# An antibody Fv against a DUF5615 domain-containing protein

The site on this DUF5615 domain-containing protein from Kosakonia mixes conflicting chemistries. Its strands carry hydrophobic side chains among several arginines, while nearby loops add acids. A binder has to cover the nonpolar surface and accommodate both signs of charge.

Target sequence: MTSNKRWLSFILAEEGTFDALLCKFERAFQQPLICRDDKGRYIARAVCQDFEIQVIDKQDRLSELLCDEHYVLDVIIASDDHFNEAFEARIKALLSDHAIQWTRRRWAPHSLS

Starting Fv: VH: EVQLVESGGGLVQPGGSLRLSCAASGFTLDFPFTHWVRQAPGKGLEWVGWIKTDDGQTDYADSVKGRFTISADTSKNTAYLQMNSLRAEDTAVYYCARERVLKPYWGQGTLVTVSS VL: DIQMTQSPSSLSASVGDRVTITCRASQDIDEDLAWYQQKPGKAPKLLIYSADLLNSGVPSRFSGSGSGTDFTLTISSLQPEDFATYYCQQDYSSPLTFGQGTKVEIK

Numbering is sequential along each chain. All structures and outcomes here are computed, and none has been confirmed by experiment. Each variant is compared with the baseline, the best design so far.

## Heavy R to S at position 100

The modelled interface deteriorates sharply with this CDR-H3 swap. Heavy R100 rests on target I56, despite lying near the like charge of target R41. Serine yields no reliable pose, suggesting that arginine's reach or charge outweighs any repulsion.

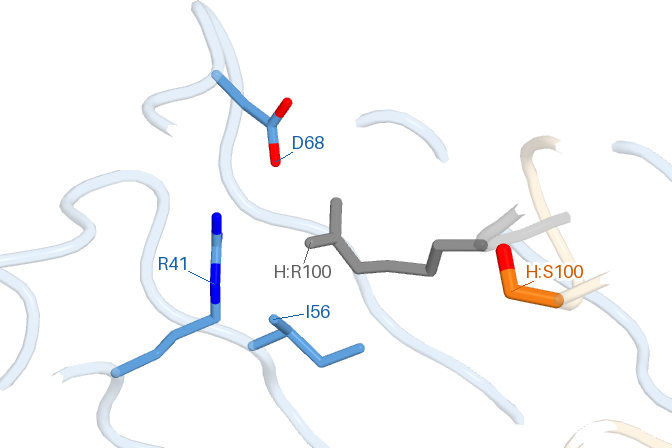
Heavy R to S at position 100 beside target R41, I56 and D68, with the old side chain gray, the new one orange and target residues blue. Dashes in these pictures mark polar contacts in a single prediction; the discussion ignores those that don't recur across predictions.

## Heavy V to S at position 101

This variant ranks higher and becomes the baseline. Valine touches target W7, S9, R106 and A108, with a backbone hydrogen bond to R106, whereas serine lies against target V72. Heavy D54 gains contacts with target K5 and W7, and heavy L102 with target S9, while a few others lapse. The smaller residue may let CDR-H3 settle differently.

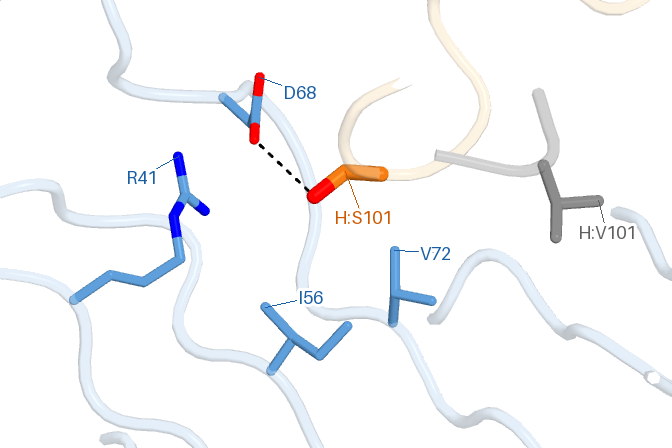
Heavy V to S at position 101 near target R41, I56, D68 and V72, with the old binder superposed on the new pose.

## Heavy G to E at position 56

The ranking is essentially unchanged, so glycine stays. Neither residue makes steady contact from this CDR-H2 position, leaving the added charge without a partner. A new contact between heavy Q57 and target N4 brings no evident benefit.

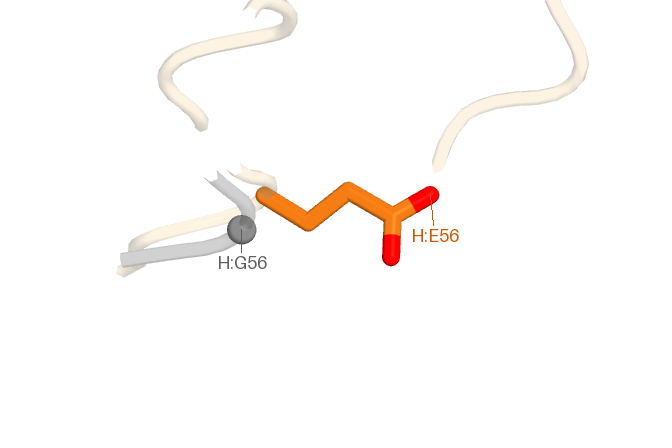
Heavy G to E at position 56, with no target residue close enough to draw.

## Heavy D to Y at position 59

The modelled interface holds level, and the baseline stands. Neither the acid nor the aromatic ring engages the target consistently, so this part of CDR-H2 appears peripheral.

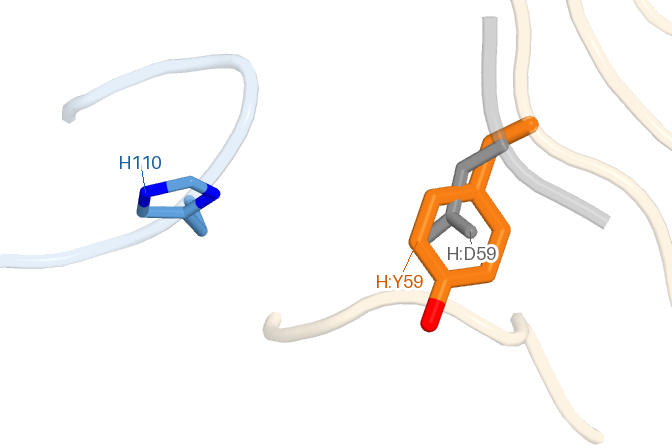
Heavy D to Y at position 59, shown with target H110.

## Heavy E to W at position 99 and light L to I at position 53

Together these swaps rank far lower. In the baseline, heavy E99 forms a salt bridge with target R106, and light L53 in CDR-L2 touches target I11. The variant has no dependable pose. Replacing the acid with a bulky ring is a plausible cause, but the altered branching at light 53 could also contribute.

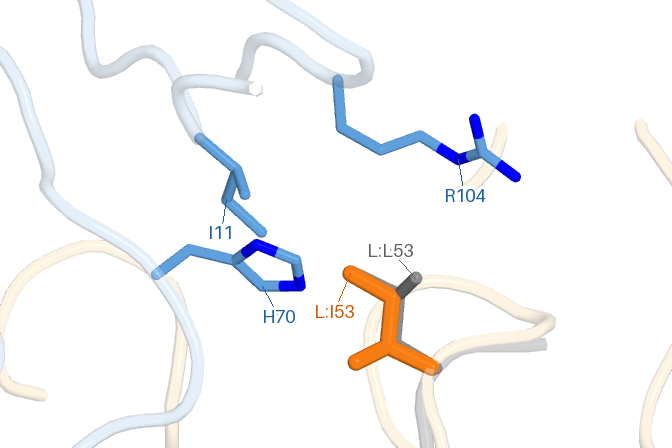
Light L to I at position 53 near target I11, H70 and R104.

## Heavy S to E at position 101

Glutamate makes the modelled interface deteriorate severely. Serine fits against target V72, but its replacement cannot be placed with confidence. Since serine also outranks valine, this position probably has little room, especially for a charge beside a hydrophobic neighbour.

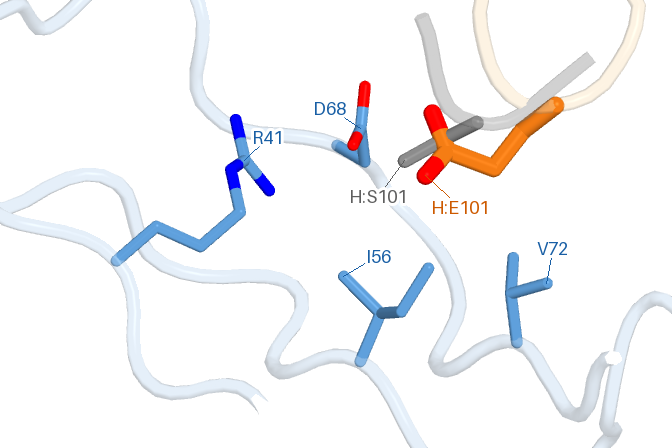
Heavy S to E at position 101 among target R41, I56, D68 and V72.

## Light E to D at position 31

The shorter acid ranks about the same and is not kept. In CDR-L1, glutamate leans against target R104, while aspartate forms a salt bridge with it. That arginine already pairs with light D52 in the starting design, which may limit the value of another acid.

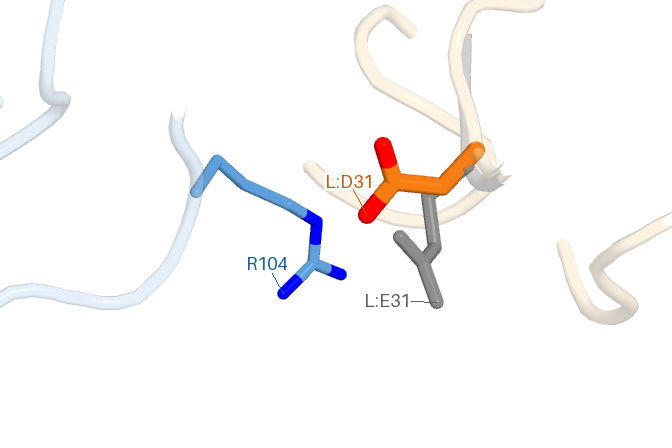
Light E to D at position 31 beside target R104.

## Heavy W to D at position 50

This CDR-H2 swap ranks lower. Tryptophan covers target P109, a familiar pairing of an aromatic face with a proline ring. Aspartate makes no lasting contact, and heavy D54 loses its hydrogen bond to target W7. The proline appears to benefit from a broad nonpolar partner.

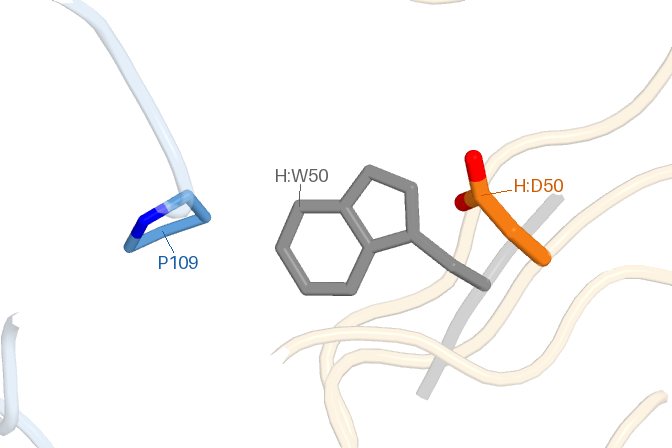
Heavy W to D at position 50 beside target P109.

## Heavy R to V at position 100

With valine, the modelled interface deteriorates greatly. In this baseline, heavy R100 lies against target R41 and forms a salt bridge with target D68. Valine, like serine, gives no trustworthy pose, so a short side chain seems inadequate whether polar or hydrophobic.

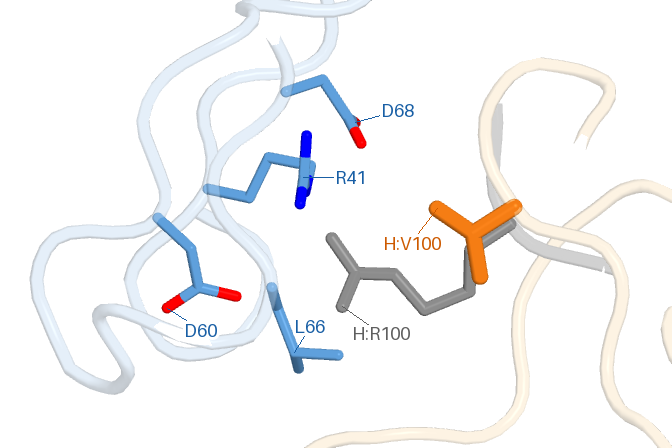
Heavy R to V at position 100 near target R41, D60, L66 and D68.

## Heavy D to G at position 54 and light D to N at position 91

The double variant ranks much lower. Heavy D54 touches target K5 and hydrogen bonds to target W7, while light D91 in CDR-L3 forms a salt bridge with target R106. The swaps remove one side chain and neutralize the other, leaving the pose uncertain. Either loss could be responsible.

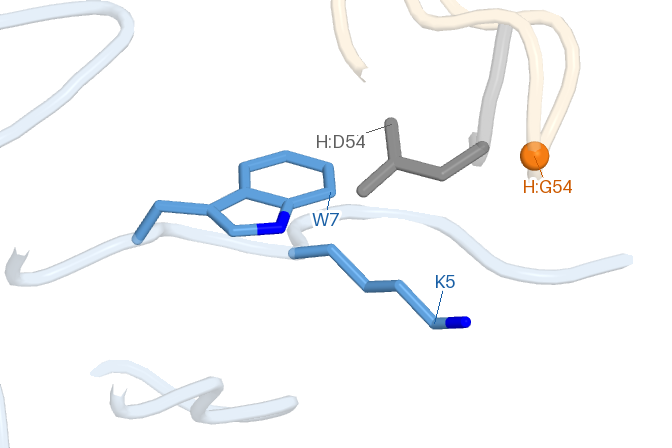
Heavy D to G at position 54 near target K5 and W7.

## Heavy D to S at position 30

The modelled interface deteriorates markedly after this CDR-H1 swap. Aspartate only grazes target W7, and serine only grazes target D38, so direct contacts do not explain the drop. The effect may be indirect: heavy K52 shifts from target P109 to W7, and heavy D54 loses its hold on target K5 and W7.

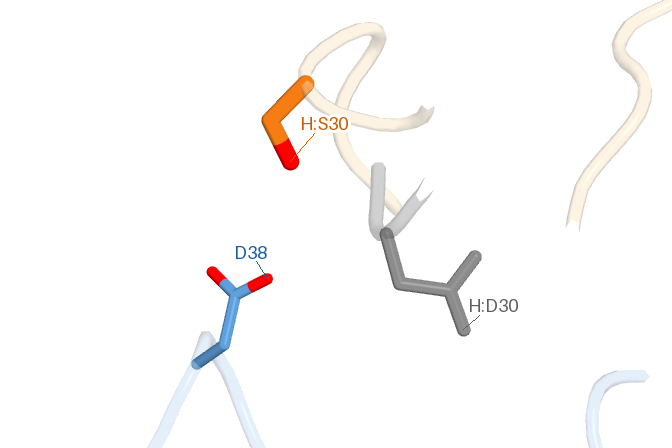
Heavy D to S at position 30 near target D38, with the old binder superposed on the new pose.

## Light L to Y at position 96

Tyrosine improves the modelled interface greatly and enters the baseline. Leucine has no steady target contact from CDR-L3, whereas the longer tyrosine just reaches target P109. Light D91 also gains packing against target R106. These modest changes hardly account for so large a gain, though the ring may help support the neighbouring loops.

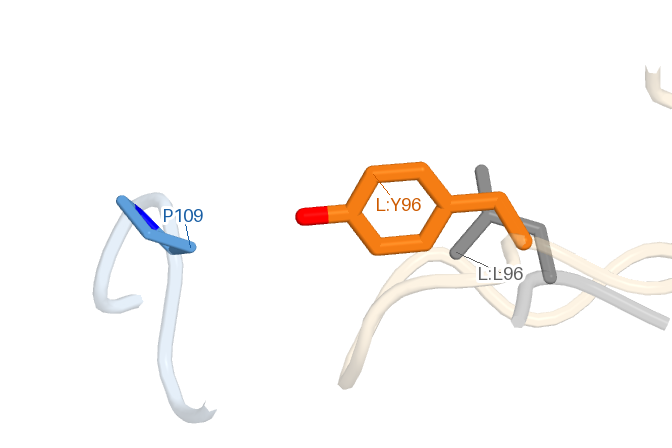
Light L to Y at position 96 beside target P109.

## Heavy D to F at position 55

This variant ranks far lower. The CDR-H2 aspartate touches target K5 and hydrogen bonds to its backbone. Phenylalanine contacts target K5 and W7, but its ring cannot make that bond. Heavy K52 also loses its bond to the K5 backbone, although heavy Q57 gains one, and heavy F33 moves from target P109 to W7. The added bulk seems to disturb a polar arrangement.

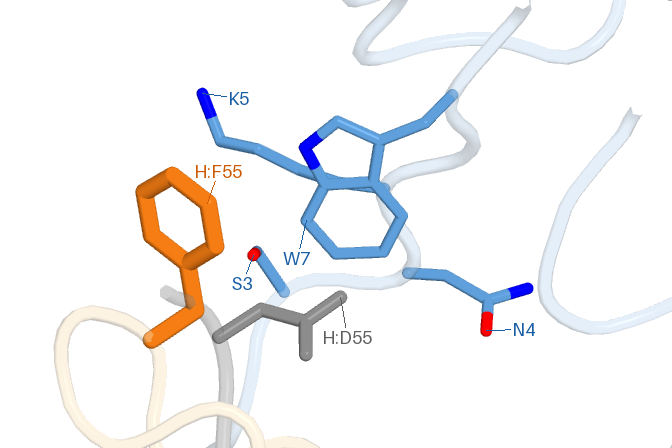
Heavy D to F at position 55 near target S3, N4, K5 and W7.

## Heavy R to K at position 100 and light L to M at position 54

The pair ranks lower. Heavy K100 stays near target R41, as arginine does, and adds packing against it and a salt bridge with target D68. Light 54 merely brushes target E69 as either residue. These contacts do not explain the decline, which cannot be assigned to one swap. Still, lysine retains a pose where serine and valine do not, consistent with a need for length or positive charge.

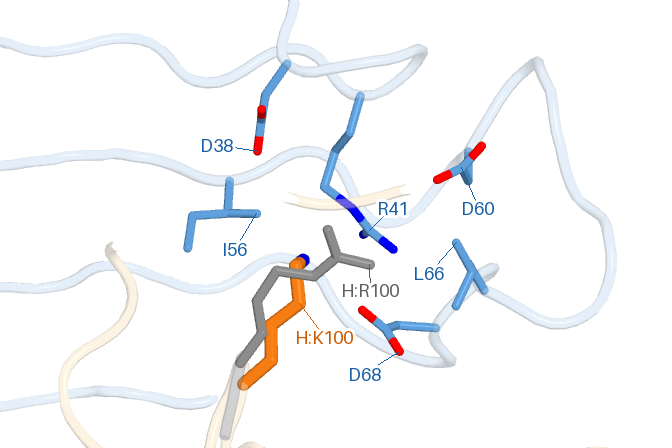
Heavy R to K at position 100 among target D38, R41, I56, D60, L66 and D68.

## Light S to P at position 50

Proline in CDR-L2 makes the modelled interface deteriorate sharply. Light S50 touches target R104 and bonds to it through the binder's backbone. Proline contacts target I11 and R104 but loses that hydrogen bond, perhaps because its ring constrains the loop. Despite some gains elsewhere, the salt bridge from heavy K103 to target E69 and the contact of light D32 with target R106 also disappear.

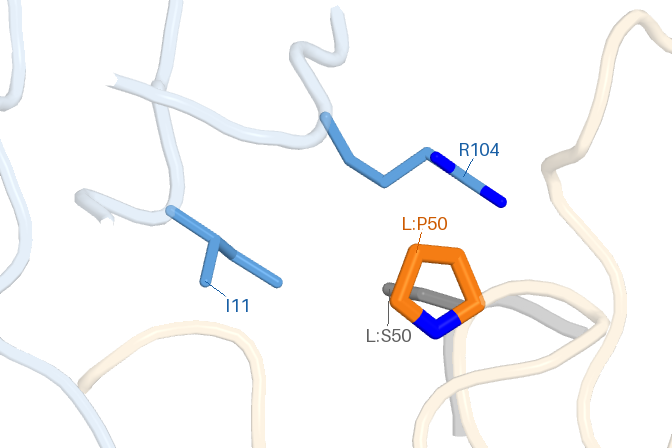
Light S to P at position 50 beside target I11 and R104.

## Heavy E to S at position 99

Serine ranks lower than glutamate. The salt bridge with target R106 is lost, with no steady contact in its place, and heavy F33 and S101 release target P109 and V72, respectively. This single swap supports a role for the acid, as the earlier tryptophan variant suggests.

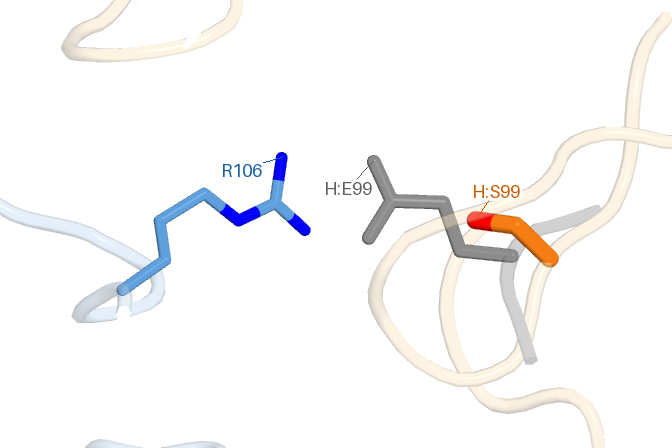
Heavy E to S at position 99 beside target R106.

## Heavy L to F at position 102 and light E to Y at position 31

The modelled interface improves, and both swaps are kept. Heavy L102 contacts target S9, I11 and R106, and phenylalanine extends this coverage to target F10 and V72. Light Y31 rests against target R104, as glutamate does. Fuller coverage of the hydrophobic strand surface is a plausible explanation, but the two contributions cannot be separated.

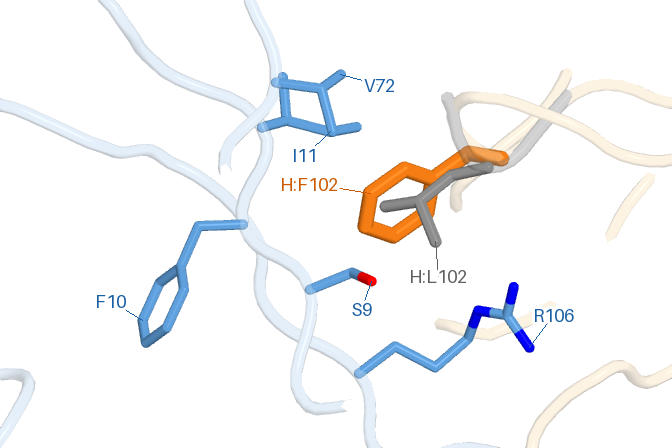
Heavy L to F at position 102 against target S9, F10, I11, V72 and R106.

## What this target wants from a binder

The best design carries heavy S101 and F102 with light Y31 and Y96. It ranks far higher than the start, with a confidently predicted interface.

Final Fv: VH: EVQLVESGGGLVQPGGSLRLSCAASGFTLDFPFTHWVRQAPGKGLEWVGWIKTDDGQTDYADSVKGRFTISADTSKNTAYLQMNSLRAEDTAVYYCARERSFKPYWGQGTLVTVSS VL: DIQMTQSPSSLSASVGDRVTITCRASQDIDYDLAWYQQKPGKAPKLLIYSADLLNSGVPSRFSGSGSGTDFTLTISSLQPEDFATYYCQQDYSSPYTFGQGTKVEIK

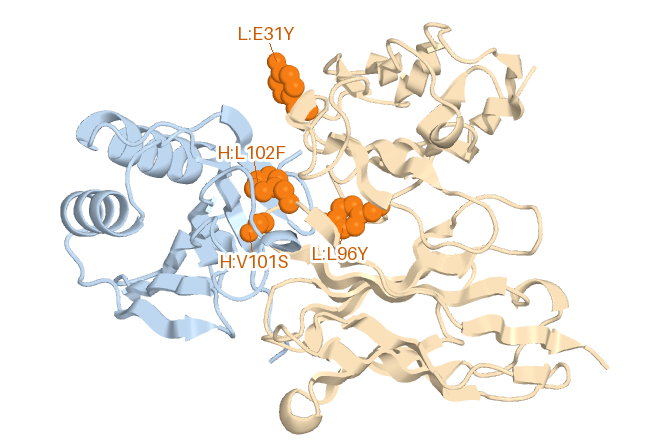
The final complex, with the target pale blue, the binder pale orange and side chains that differ from the start as orange spheres.

The predictions favor a CDR-H3 with distinct chemistry at each step: an acid at heavy 99 for target R106, arginine at heavy 100, a small serine at heavy 101, and a large hydrophobic residue at heavy 102 over target I11 and V72. In the final model, heavy R100 pairs with target D38, and heavy K103 with target D68 and E69.

Around this core, the models favor aromatic residues at heavy 50 and light 96 beside target P109, where light Y96 ends up both packing and hydrogen bonding to the backbone. Light D30, D52 and D91 meet target R105, R104 and R106, respectively, though none is tested alone. Aspartate is preferred at heavy 55, beside target K5, and at heavy 30, which pairs with target R36 in the final model.

The predictions argue against short side chains at heavy 100, glutamate at heavy 101, proline at light 50, and removing the acids at heavy 30, 55 or 99. Heavy 56 and 59 appear tolerant, but the swaps tried there offer no gain.